Researcher: The target is a bacterial methylmalonyl-CoA epimerase: MLKKIDHIGIAVRDLDAAVQKYSALFRKPADHLEEIAAQKVSVAMFRAGESSVELLQGTADDSPISRFVEKNGEGIHHICYAVADLNAALAAAEEAGMSPIPQENDRGAGGYRIAFLHPKTTGGVLIELVEK

The starting binder is an antibody Fv: VH: EVQLQESGPSLVKPSQTLSLTCSVTGDSVTSRNWSWIRKFPGNKLEYMGYIDPDGDTFYHPSLKSRISITRDTSKNQHYLQLSSVTTEDTATYYCANLARGYWGEGTLVTVSA VL: DIVLTQSPATLSVTPGDSVSLSCRASQSITYFLHWYQQKSHESPRLLIKYVDSLSSGIPSRFSGSGSGTDFTLSINSVETEDFGMYFCQQHYDKLLTFGGGTKLEIK

The predicted pose of the binder on its target:
Amino acid sequence: MLKKIDHIGIAVRDLDAAVQKYSALFRKPADHLEEIAAQKVSVAMFRAGESSVELLQGTADDSPISRFVEKNGEGIHHICYAVADLNAALAAAEEAGMSPIPQENDRGAGGYRIAFLHPKTTGGVLIELVEK
Amino acid sequence: EVQLQESGPSLVKPSQTLSLTCSVTGDSVTSRNWSWIRKFPGNKLEYMGYIDPDGDTFYHPSLKSRISITRDTSKNQHYLQLSSVTTEDTATYYCANLARGYWGEGTLVTVSA
Amino acid sequence: DIVLTQSPATLSVTPGDSVSLSCRASQSITYFLHWYQQKSHESPRLLIKYVDSLSSGIPSRFSGSGSGTDFTLSINSVETEDFGMYFCQQHYDKLLTFGGGTKLEIK
Repeated sequence: MLKKIDHIGIAVRDLDAAVQKYSALFRKPADHLEEIAAQKVSVAMFRAGESSVELLQGTADDSPISRFVEKNGEGIHHICYAVADLNAALAAAEEAGMSPIPQENDRGAGGYRIAFLHPKTTGGVLIELVEK
Repeated sequence: EVQLQESGPSLVKPSQTLSLTCSVTGDSVTSRNWSWIRKFPGNKLEYMGYIDPDGDTFYHPSLKSRISITRDTSKNQHYLQLSSVTTEDTATYYCANLARGYWGEGTLVTVSA
Repeated sequence: DIVLTQSPATLSVTPGDSVSLSCRASQSITYFLHWYQQKSHESPRLLIKYVDSLSSGIPSRFSGSGSGTDFTLSINSVETEDFGMYFCQQHYDKLLTFGGGTKLEIK
């Protein structure tokens, strides 16, 4: 059962420019900024109620975010939903025709268990599920 | 209720092509991945492959040169063809949708001269 | 190929006993492990998906646990209808594989 939208990831070409626009829209500075060198991305987070907007810029040409922007342009990269029971959510997703993507690491930020659903089977959206 | 039913010959001679039909009722042959699995004597299960909603297929690498999975959307059926069979292909053959846990009743195919 | 090794091959019990069946994967499959039951002259029946998610209509005496490479199916207080074959199956790779099975039989 989906509990909430945890965050929406938005791929951008220029994180500083995007942060300026989103700071104006939200009328506040980003709540968190971080460079994650291992994943070759820079991240800015804006909390909006129980959900967050996650702005992402690739820091290298081979970053997953840089490849996404090259192929698709800037835009929504993924939507992450919080679920109470990841294993049950995966079973329900498969029943609905959505395909989980195997990952070597099933842990995300904060050590929470995560999974991804393939965009070919979700109507074009990379879906992340986080167990909270 | 979704029902799957295998049909085809129960005896096939070596070197011939084994051809089986899976009839689907209660669901669409184009809405899900539809798989073929076989169970050998001795209770060993082997995944053979699937056909997806777009009509694209995946096959077990050891079978890739001999296997074909196709479908007919107007009859709501999908099909297994396995060419150049040997006695080692003797098994009970099932069609299935593994995501939802739906299996046909299975059909025993014996390959014998 | 990802190899699933089930143990024991045969487990003889009296109705009312509680049992555990083991499935070990040749590499980590995280949580992409499912369990099936197959009774004589029947098709496989899905019991559990993704380690511990019971399928609809499966009695609560069945449960699953594990992660990575080491997985367990438990049956609390075996009933006469539970005798048969049990298979684990991985969905981590596109080439799905099954374990060799554990036969649960009456002592």

Modeller: Every structure and outcome here is a model's prediction, and no binding has been measured.

Researcher: Each chain is numbered sequentially, with H: and L: marking the binder's heavy and light chains and target residues unprefixed. What comes of H:Arg32 to Asn, H:Asp54 to Glu, H:Arg100 to Ser and L:Tyr50 to Trp?

Modeller: A large predicted loss. Originally, L:Tyr50 lies against Asn87, Leu90, Ala91 and Glu94, hydrogen bonding to Asn87 and Glu94. H:Asp54 pairs with Lys120, while H:Arg100 rests on Glu95 and H:Arg32 grazes it. The variant cannot be placed reliably, and no single mutation can be blamed. The starting design remains the template.

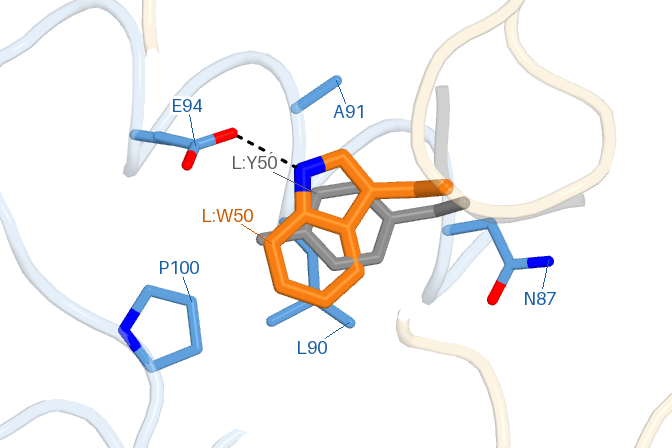
L:Tyr50 to Trp, with the old side chain gray, the new one orange, and target residues including Asn87 and Glu94 blue. Here and below, any dashes link polar atoms that lie close in one sampled model; a bond that most other predictions lack is treated as absent in the text.

Researcher: What about H:Arg100 to Lys with L:Phe32 to Arg?

Modeller: That is expected to be a much weaker binder. H:Arg100 contacts Glu95 in the template, and L:Phe32 sits against Pro100 and Pro102. A charged group may suit those prolines poorly, but the variant has no dependable pose to confirm it.

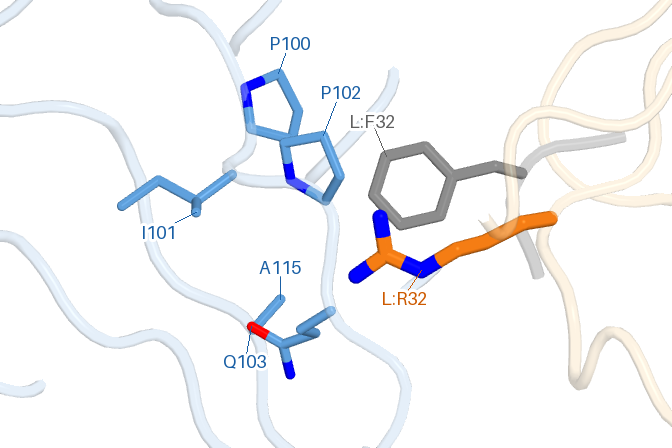
L:Phe32 to Arg beside the target's Pro100, Ile101 and Pro102.

Researcher: And L:Asp52 to Thr with L:Ser53 to Val?

Modeller: A predicted gain, and this becomes the template. L:Thr52 keeps the hydrogen bond to Asn87 while removing a negative charge near Asp85. L:Val53 nestles against Asn87, Ala88 and Ala91, which serine only brushed, although L:Tyr31 loses contact with Leu86. Less repulsion and better nonpolar packing could both contribute.

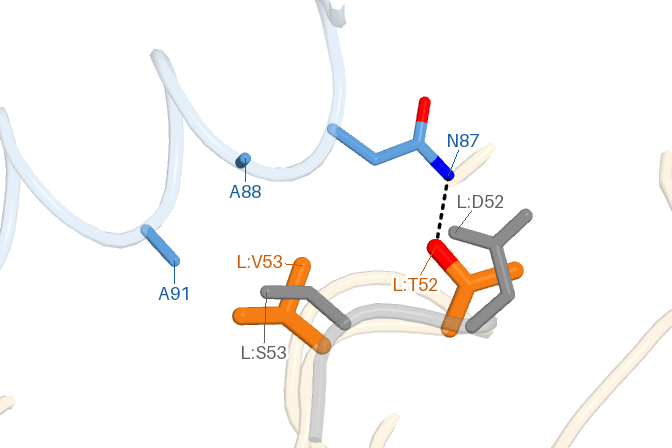
L:Asp52 to Thr and L:Ser53 to Val near Asn87, Ala88 and Ala91.

Researcher: How does L:Val53 to Thr fare?

Modeller: It is predicted to bind far more weakly, so valine stays. Threonine still meets Ala88 and Ala91 but loses the contact with Asn87. The two side chains are similar in shape, which suggests that a hydroxyl in place of a methyl is unwelcome against this alanine-rich helix surface.

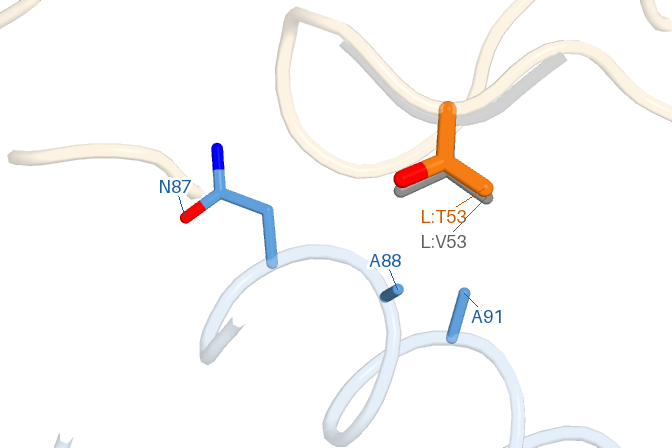
L:Val53 to Thr facing Asn87, Ala88 and Ala91.

Researcher: What does L:Tyr31 to Ser do?

Modeller: It is predicted to be advantageous and joins the template. Tyrosine lay against Leu90, Asp106 and Ala115 and hydrogen bonded to the Ile114 backbone. Serine trades all that for a hydrogen bond to Arg113. Perhaps the ring fits awkwardly despite its contacts, and a small polar group lets the loop sit more comfortably.

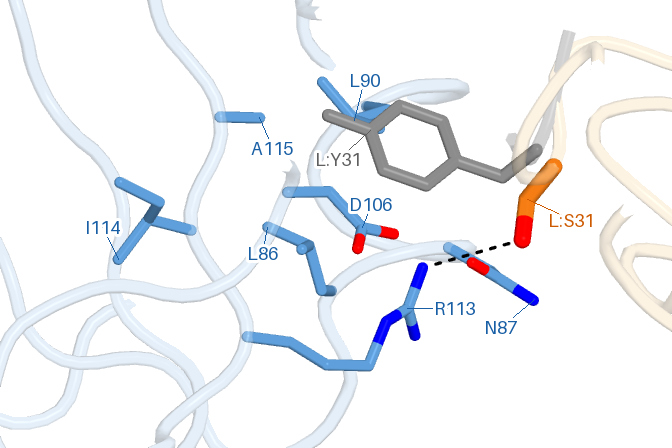
L:Tyr31 to Ser among Leu90, Asp106, Arg113 and Ile114.

Researcher: Suppose we combine H:Asp54 to Gln, H:Asp56 to Ser, L:Phe32 to Leu and L:Val53 to Thr.

Modeller: The result is much less likely to bind, by the model, and has no trustworthy pose. It removes the charge pairing H:Asp54 with Lys120, a second acid near that lysine, and the ring against Pro100 and Pro102. L:Val53 to Thr is very damaging alone and might suffice to explain this.

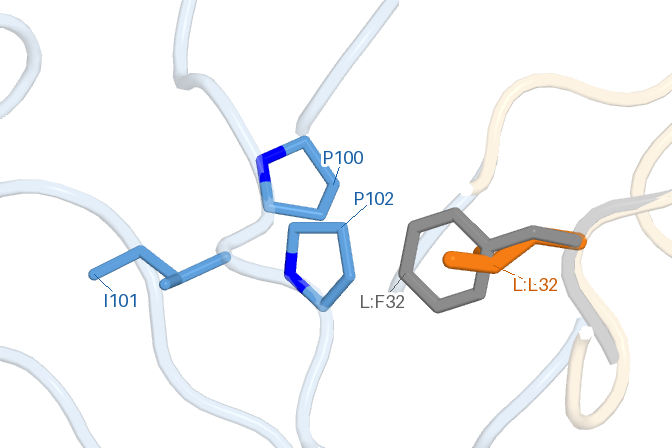
L:Phe32 to Leu, overlaid on the template's pose, near Pro100 and Pro102.

Researcher: What about H:Arg100 to Lys by itself?

Modeller: It is predicted to be tolerated, with no real change, so the template keeps arginine. Lysine still leans on Glu95 but drops the hydrogen bond to its backbone, which therefore seems dispensable. This also casts suspicion on L:Phe32 to Arg in the earlier pair.

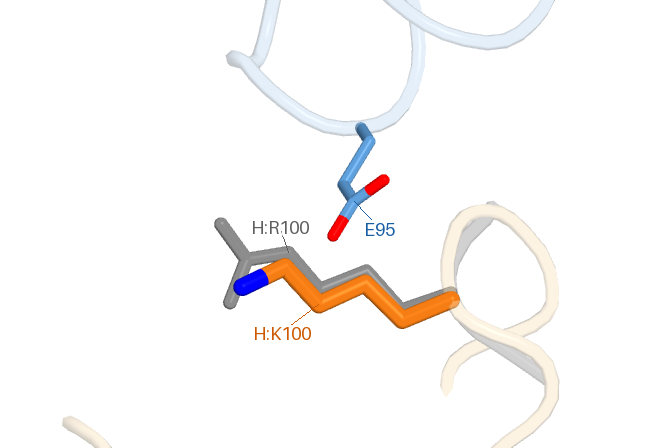
H:Arg100 to Lys next to the target's Glu95.

Researcher: Take H:Asp54 to Thr, H:Ala99 to Asn, H:Arg100 to Asn and L:Tyr50 to His.

Modeller: Together they give a predicted loss. Histidine preserves the tyrosine's contacts, and the asparagines still meet Glu94 and Glu95, though the hydrogen bond to the Glu95 backbone goes. So do the salt bridges from H:Asp54 to Lys120 and from L:Lys49 to Glu94, with L:Lys49 now against Ala91. L:Phe32 also leaves Pro102. The cost may partly lie with these unmutated residues.

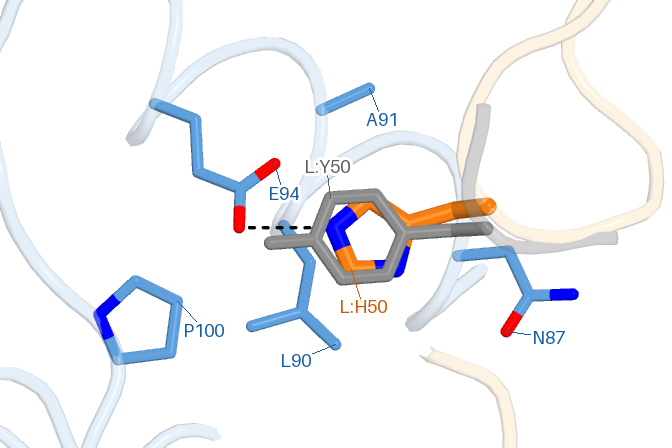
L:Tyr50 to His beside Asn87, Leu90, Ala91 and Glu94.

Researcher: And H:Asp54 to Tyr, H:Ala99 to Pro, L:Tyr50 to Lys and L:Tyr92 to Met?

Modeller: That set is predicted to be severely damaging. It replaces an acid paired with Lys120, the alanine against Glu94, the ring on the Asn87 to Glu94 helix, and the ring against Pro102 and Gln103. Flexible chains may substitute poorly for flat rings, but without a credible complex the cause stays open.

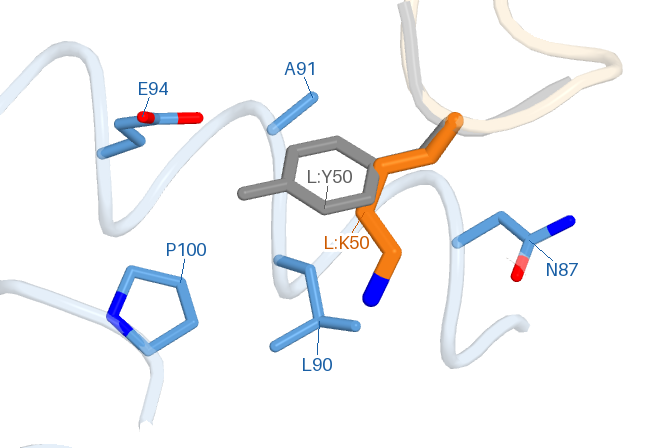
L:Tyr50 to Lys, overlaid on the template's pose, near Asn87, Leu90 and Glu94.

Researcher: What happens with L:His91 to Ser?

Modeller: The design is predicted to bind more tightly and becomes the template. Histidine only skimmed Glu94 and Pro102, and serine only skims Pro102, so the contacts do not explain the gain. A smaller residue might give its neighbours room to settle.

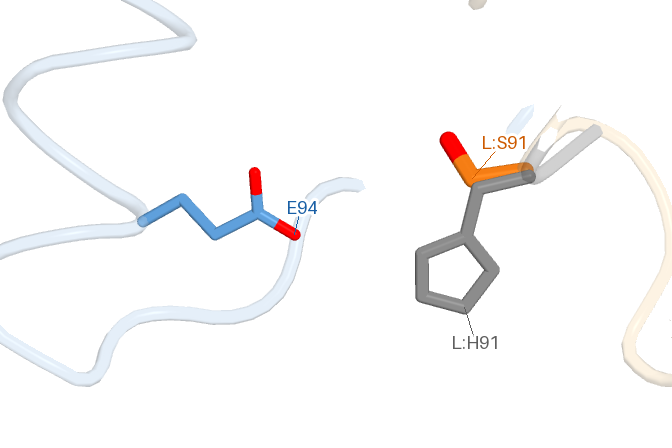
L:His91 to Ser with the target's Glu94.

Researcher: How about L:Tyr50 to His alone?

Modeller: Predicted binding is essentially unchanged, and tyrosine stays. Histidine covers the same helix residues and keeps the hydrogen bonds to Asn87 and Glu94. Elsewhere, H:Arg32 gains a hydrogen bond to the Glu95 backbone and H:Asp56 a salt bridge to Lys120, without net benefit. Either polar ring seems to serve, so the earlier loss involving this histidine probably depends on its companion mutations.

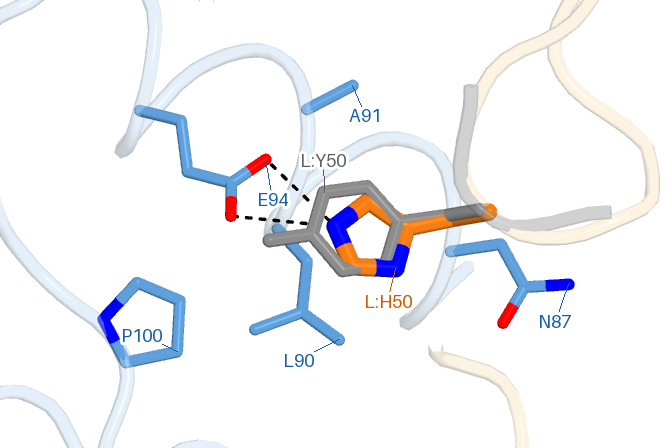
L:Tyr50 to His against Asn87, Leu90, Ala91 and Glu94.

Researcher: Consider H:Arg32 to Gly, H:Asp56 to Asn, L:Ser31 to Asn and L:Tyr50 to Pro.

Modeller: A large loss is predicted, with no reliable placement on the target. Both heavy-chain residues make only glancing contacts in the template, whereas L:Ser31 bonds to Arg113 and L:Tyr50 spans the helix. Proline removes the aromatic ring and constrains the backbone, making it a plausible but unproven culprit.

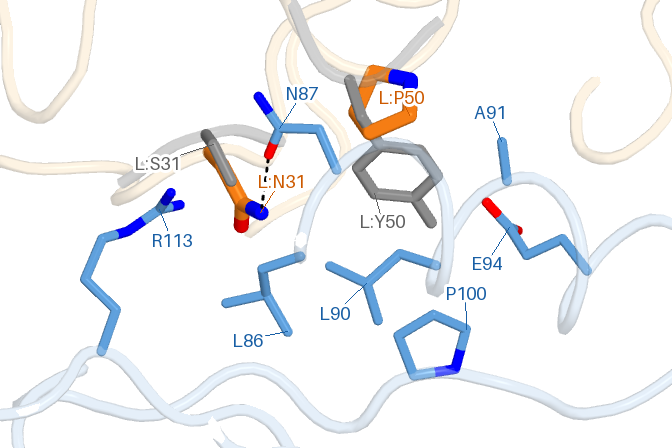
L:Tyr50 to Pro and L:Ser31 to Asn near Asn87, Glu94 and Arg113.

Researcher: What of H:Arg32 to His, H:Asp56 to Ser, H:Arg100 to Lys and L:Tyr92 to Phe?

Modeller: This is expected to be a stronger binder, and all four enter the template. Where arginine grazed Glu95, H:His32 hydrogen bonds to the backbones of Glu95 and Gly97 and rests on Gly97. L:Phe92 stays against Pro102 and Gln103, exchanging a hydrogen bond to the Glu104 backbone for packing on that residue. H:Ser56 gives up a faint contact with Lys120, and H:Lys100 remains on Glu95. The histidine offers an appealing explanation, but no trial isolates it.

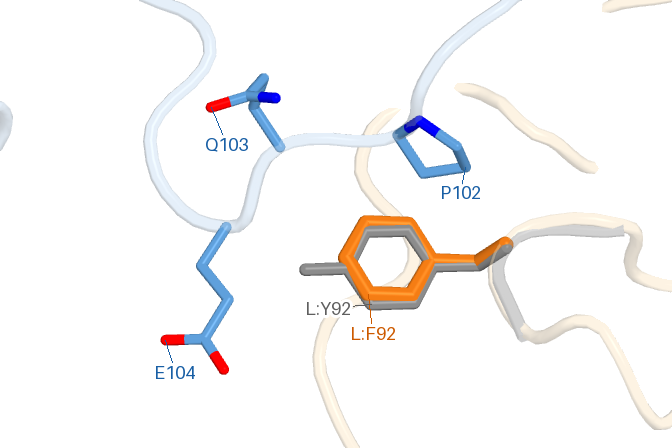
L:Tyr92 to Phe alongside Pro102, Gln103 and Glu104.

Researcher: Now H:His32 to Asn, H:Asn33 to Glu, H:Asp54 to Glu and L:Val53 to Ala?

Modeller: They are predicted to be tolerated, with about the same result, so the template stands. H:Asn32 loses the hydrogen bonds to the target's backbone, neither residue at H:33 makes steady contact, and L:Ala53 only brushes the helix. Both salt bridges to Lys120, from H:Asp52 and H:Asp54, also vanish. The contacts do not explain why this costs so little. It hints that threonine's trouble at L:53 is polarity more than lost packing.

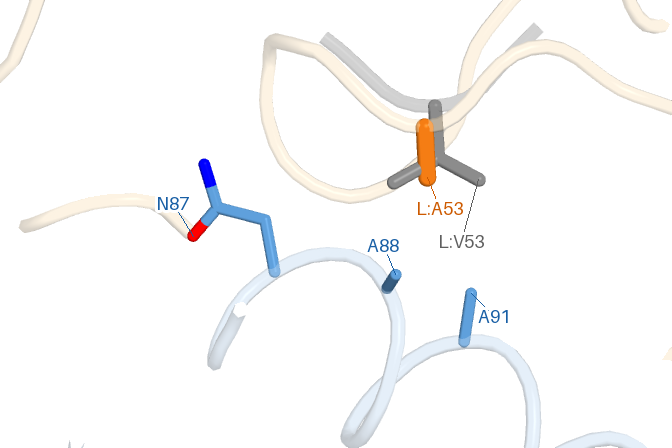
L:Val53 to Ala opposite Asn87, Ala88 and Ala91.

Researcher: What follows from H:Ser31 to Ala, L:Ser31 to Tyr, L:Phe32 to Leu and L:Phe92 to Trp?

Modeller: By the model, the variant is far less likely to bind. L:Tyr31 returns to Leu90, Asp106 and Ile114 at the expense of the Arg113 bond. L:Leu32 loses Pro100, which L:Tyr50 picks up, and L:Trp92 retains only Pro102. H:Ala31 loses a slight touch on Gly97, H:His32 its bond to Glu95, and L:Thr30 its contact with Asp106. Undoing the favorable serine at L:31 probably contributes, as may thinner coverage of the proline loop.

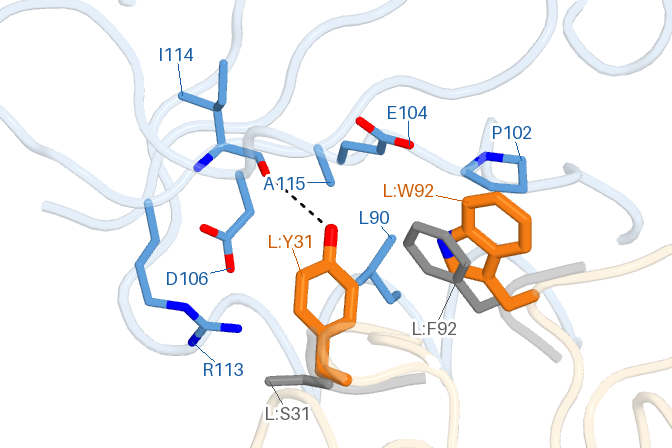
L:Ser31 to Tyr and L:Phe92 to Trp near Leu90, Pro102, Asp106 and Arg113.

Researcher: And L:Lys49 to Ile?

Modeller: It is predicted to bind more weakly, so lysine stays. This framework residue forms a salt bridge with Glu94, whereas isoleucine can only lie against it. H:His32 also loses its bond to Glu95, and H:Asp52 its bridge to Lys120. The charge pair may help hold the whole Fv in position.

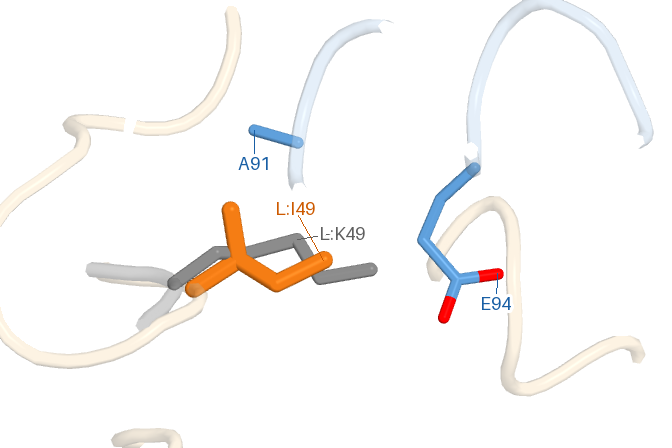
L:Lys49 to Ile beside Ala91 and Glu94.

Researcher: Which design comes out best overall?

Modeller: The current template, carrying H:Arg32 to His, H:Asp56 to Ser, H:Arg100 to Lys, L:Tyr31 to Ser, L:Asp52 to Thr, L:Ser53 to Val, L:His91 to Ser and L:Tyr92 to Phe. It shows a large predicted gain over the start, and its interface is modelled with confidence: VH: EVQLQESGPSLVKPSQTLSLTCSVTGDSVTSHNWSWIRKFPGNKLEYMGYIDPDGSTFYHPSLKSRISITRDTSKNQHYLQLSSVTTEDTATYYCANLAKGYWGEGTLVTVSA VL: DIVLTQSPATLSVTPGDSVSLSCRASQSITSFLHWYQQKSHESPRLLIKYVTVLSSGIPSRFSGSGSGTDFTLSINSVETEDFGMYFCQQSFDKLLTFGGGTKLEIK

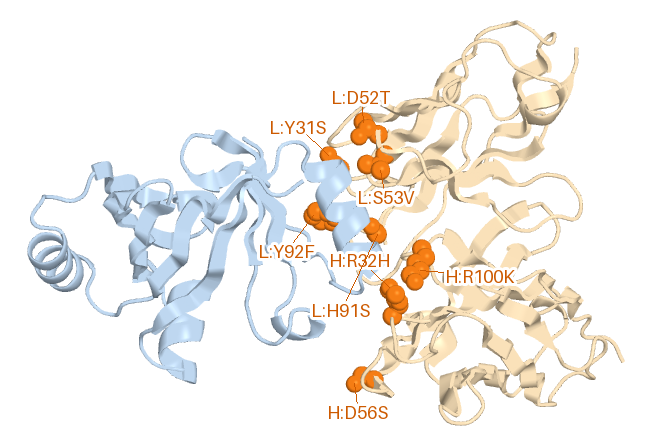
The whole final complex, with the target pale blue, the binder pale orange and side chains that differ from the start as orange spheres.

Researcher: So what does this target want from a binder?

Modeller: Along the helix from Asn87 to Glu94, the predictions favor a ring that can hydrogen bond at L:50, either tyrosine or histidine, and a positive charge at L:49 to meet Glu94. They also favor a neutral hydrogen-bonding residue at L:52 together with a small nonpolar one at L:53.

On the loop from Pro100 to Glu104, the preferred design has phenylalanines at L:32 and L:92, though neither is tested alone. Small side chains do better nearby, with serine at L:31 reaching Arg113 and serine at L:91 hardly contacting the target.

The heavy chain adds H:Ala99 against Glu94, lysine or arginine at H:100 against Glu95, H:His32 on the backbone around Gly97, and H:Asp52 and H:Asp54 at Lys120. The histidine's bonds and those salt bridges look negotiable, since one variant loses them without a predicted cost.

The predictions argue against threonine at L:53, tyrosine at L:31 and swapping the charge at L:49 for isoleucine. Less certainly, because they appear only in combinations, they disfavor arginine or leucine at L:32, tryptophan, lysine or proline at L:50, and methionine or tryptophan at L:92.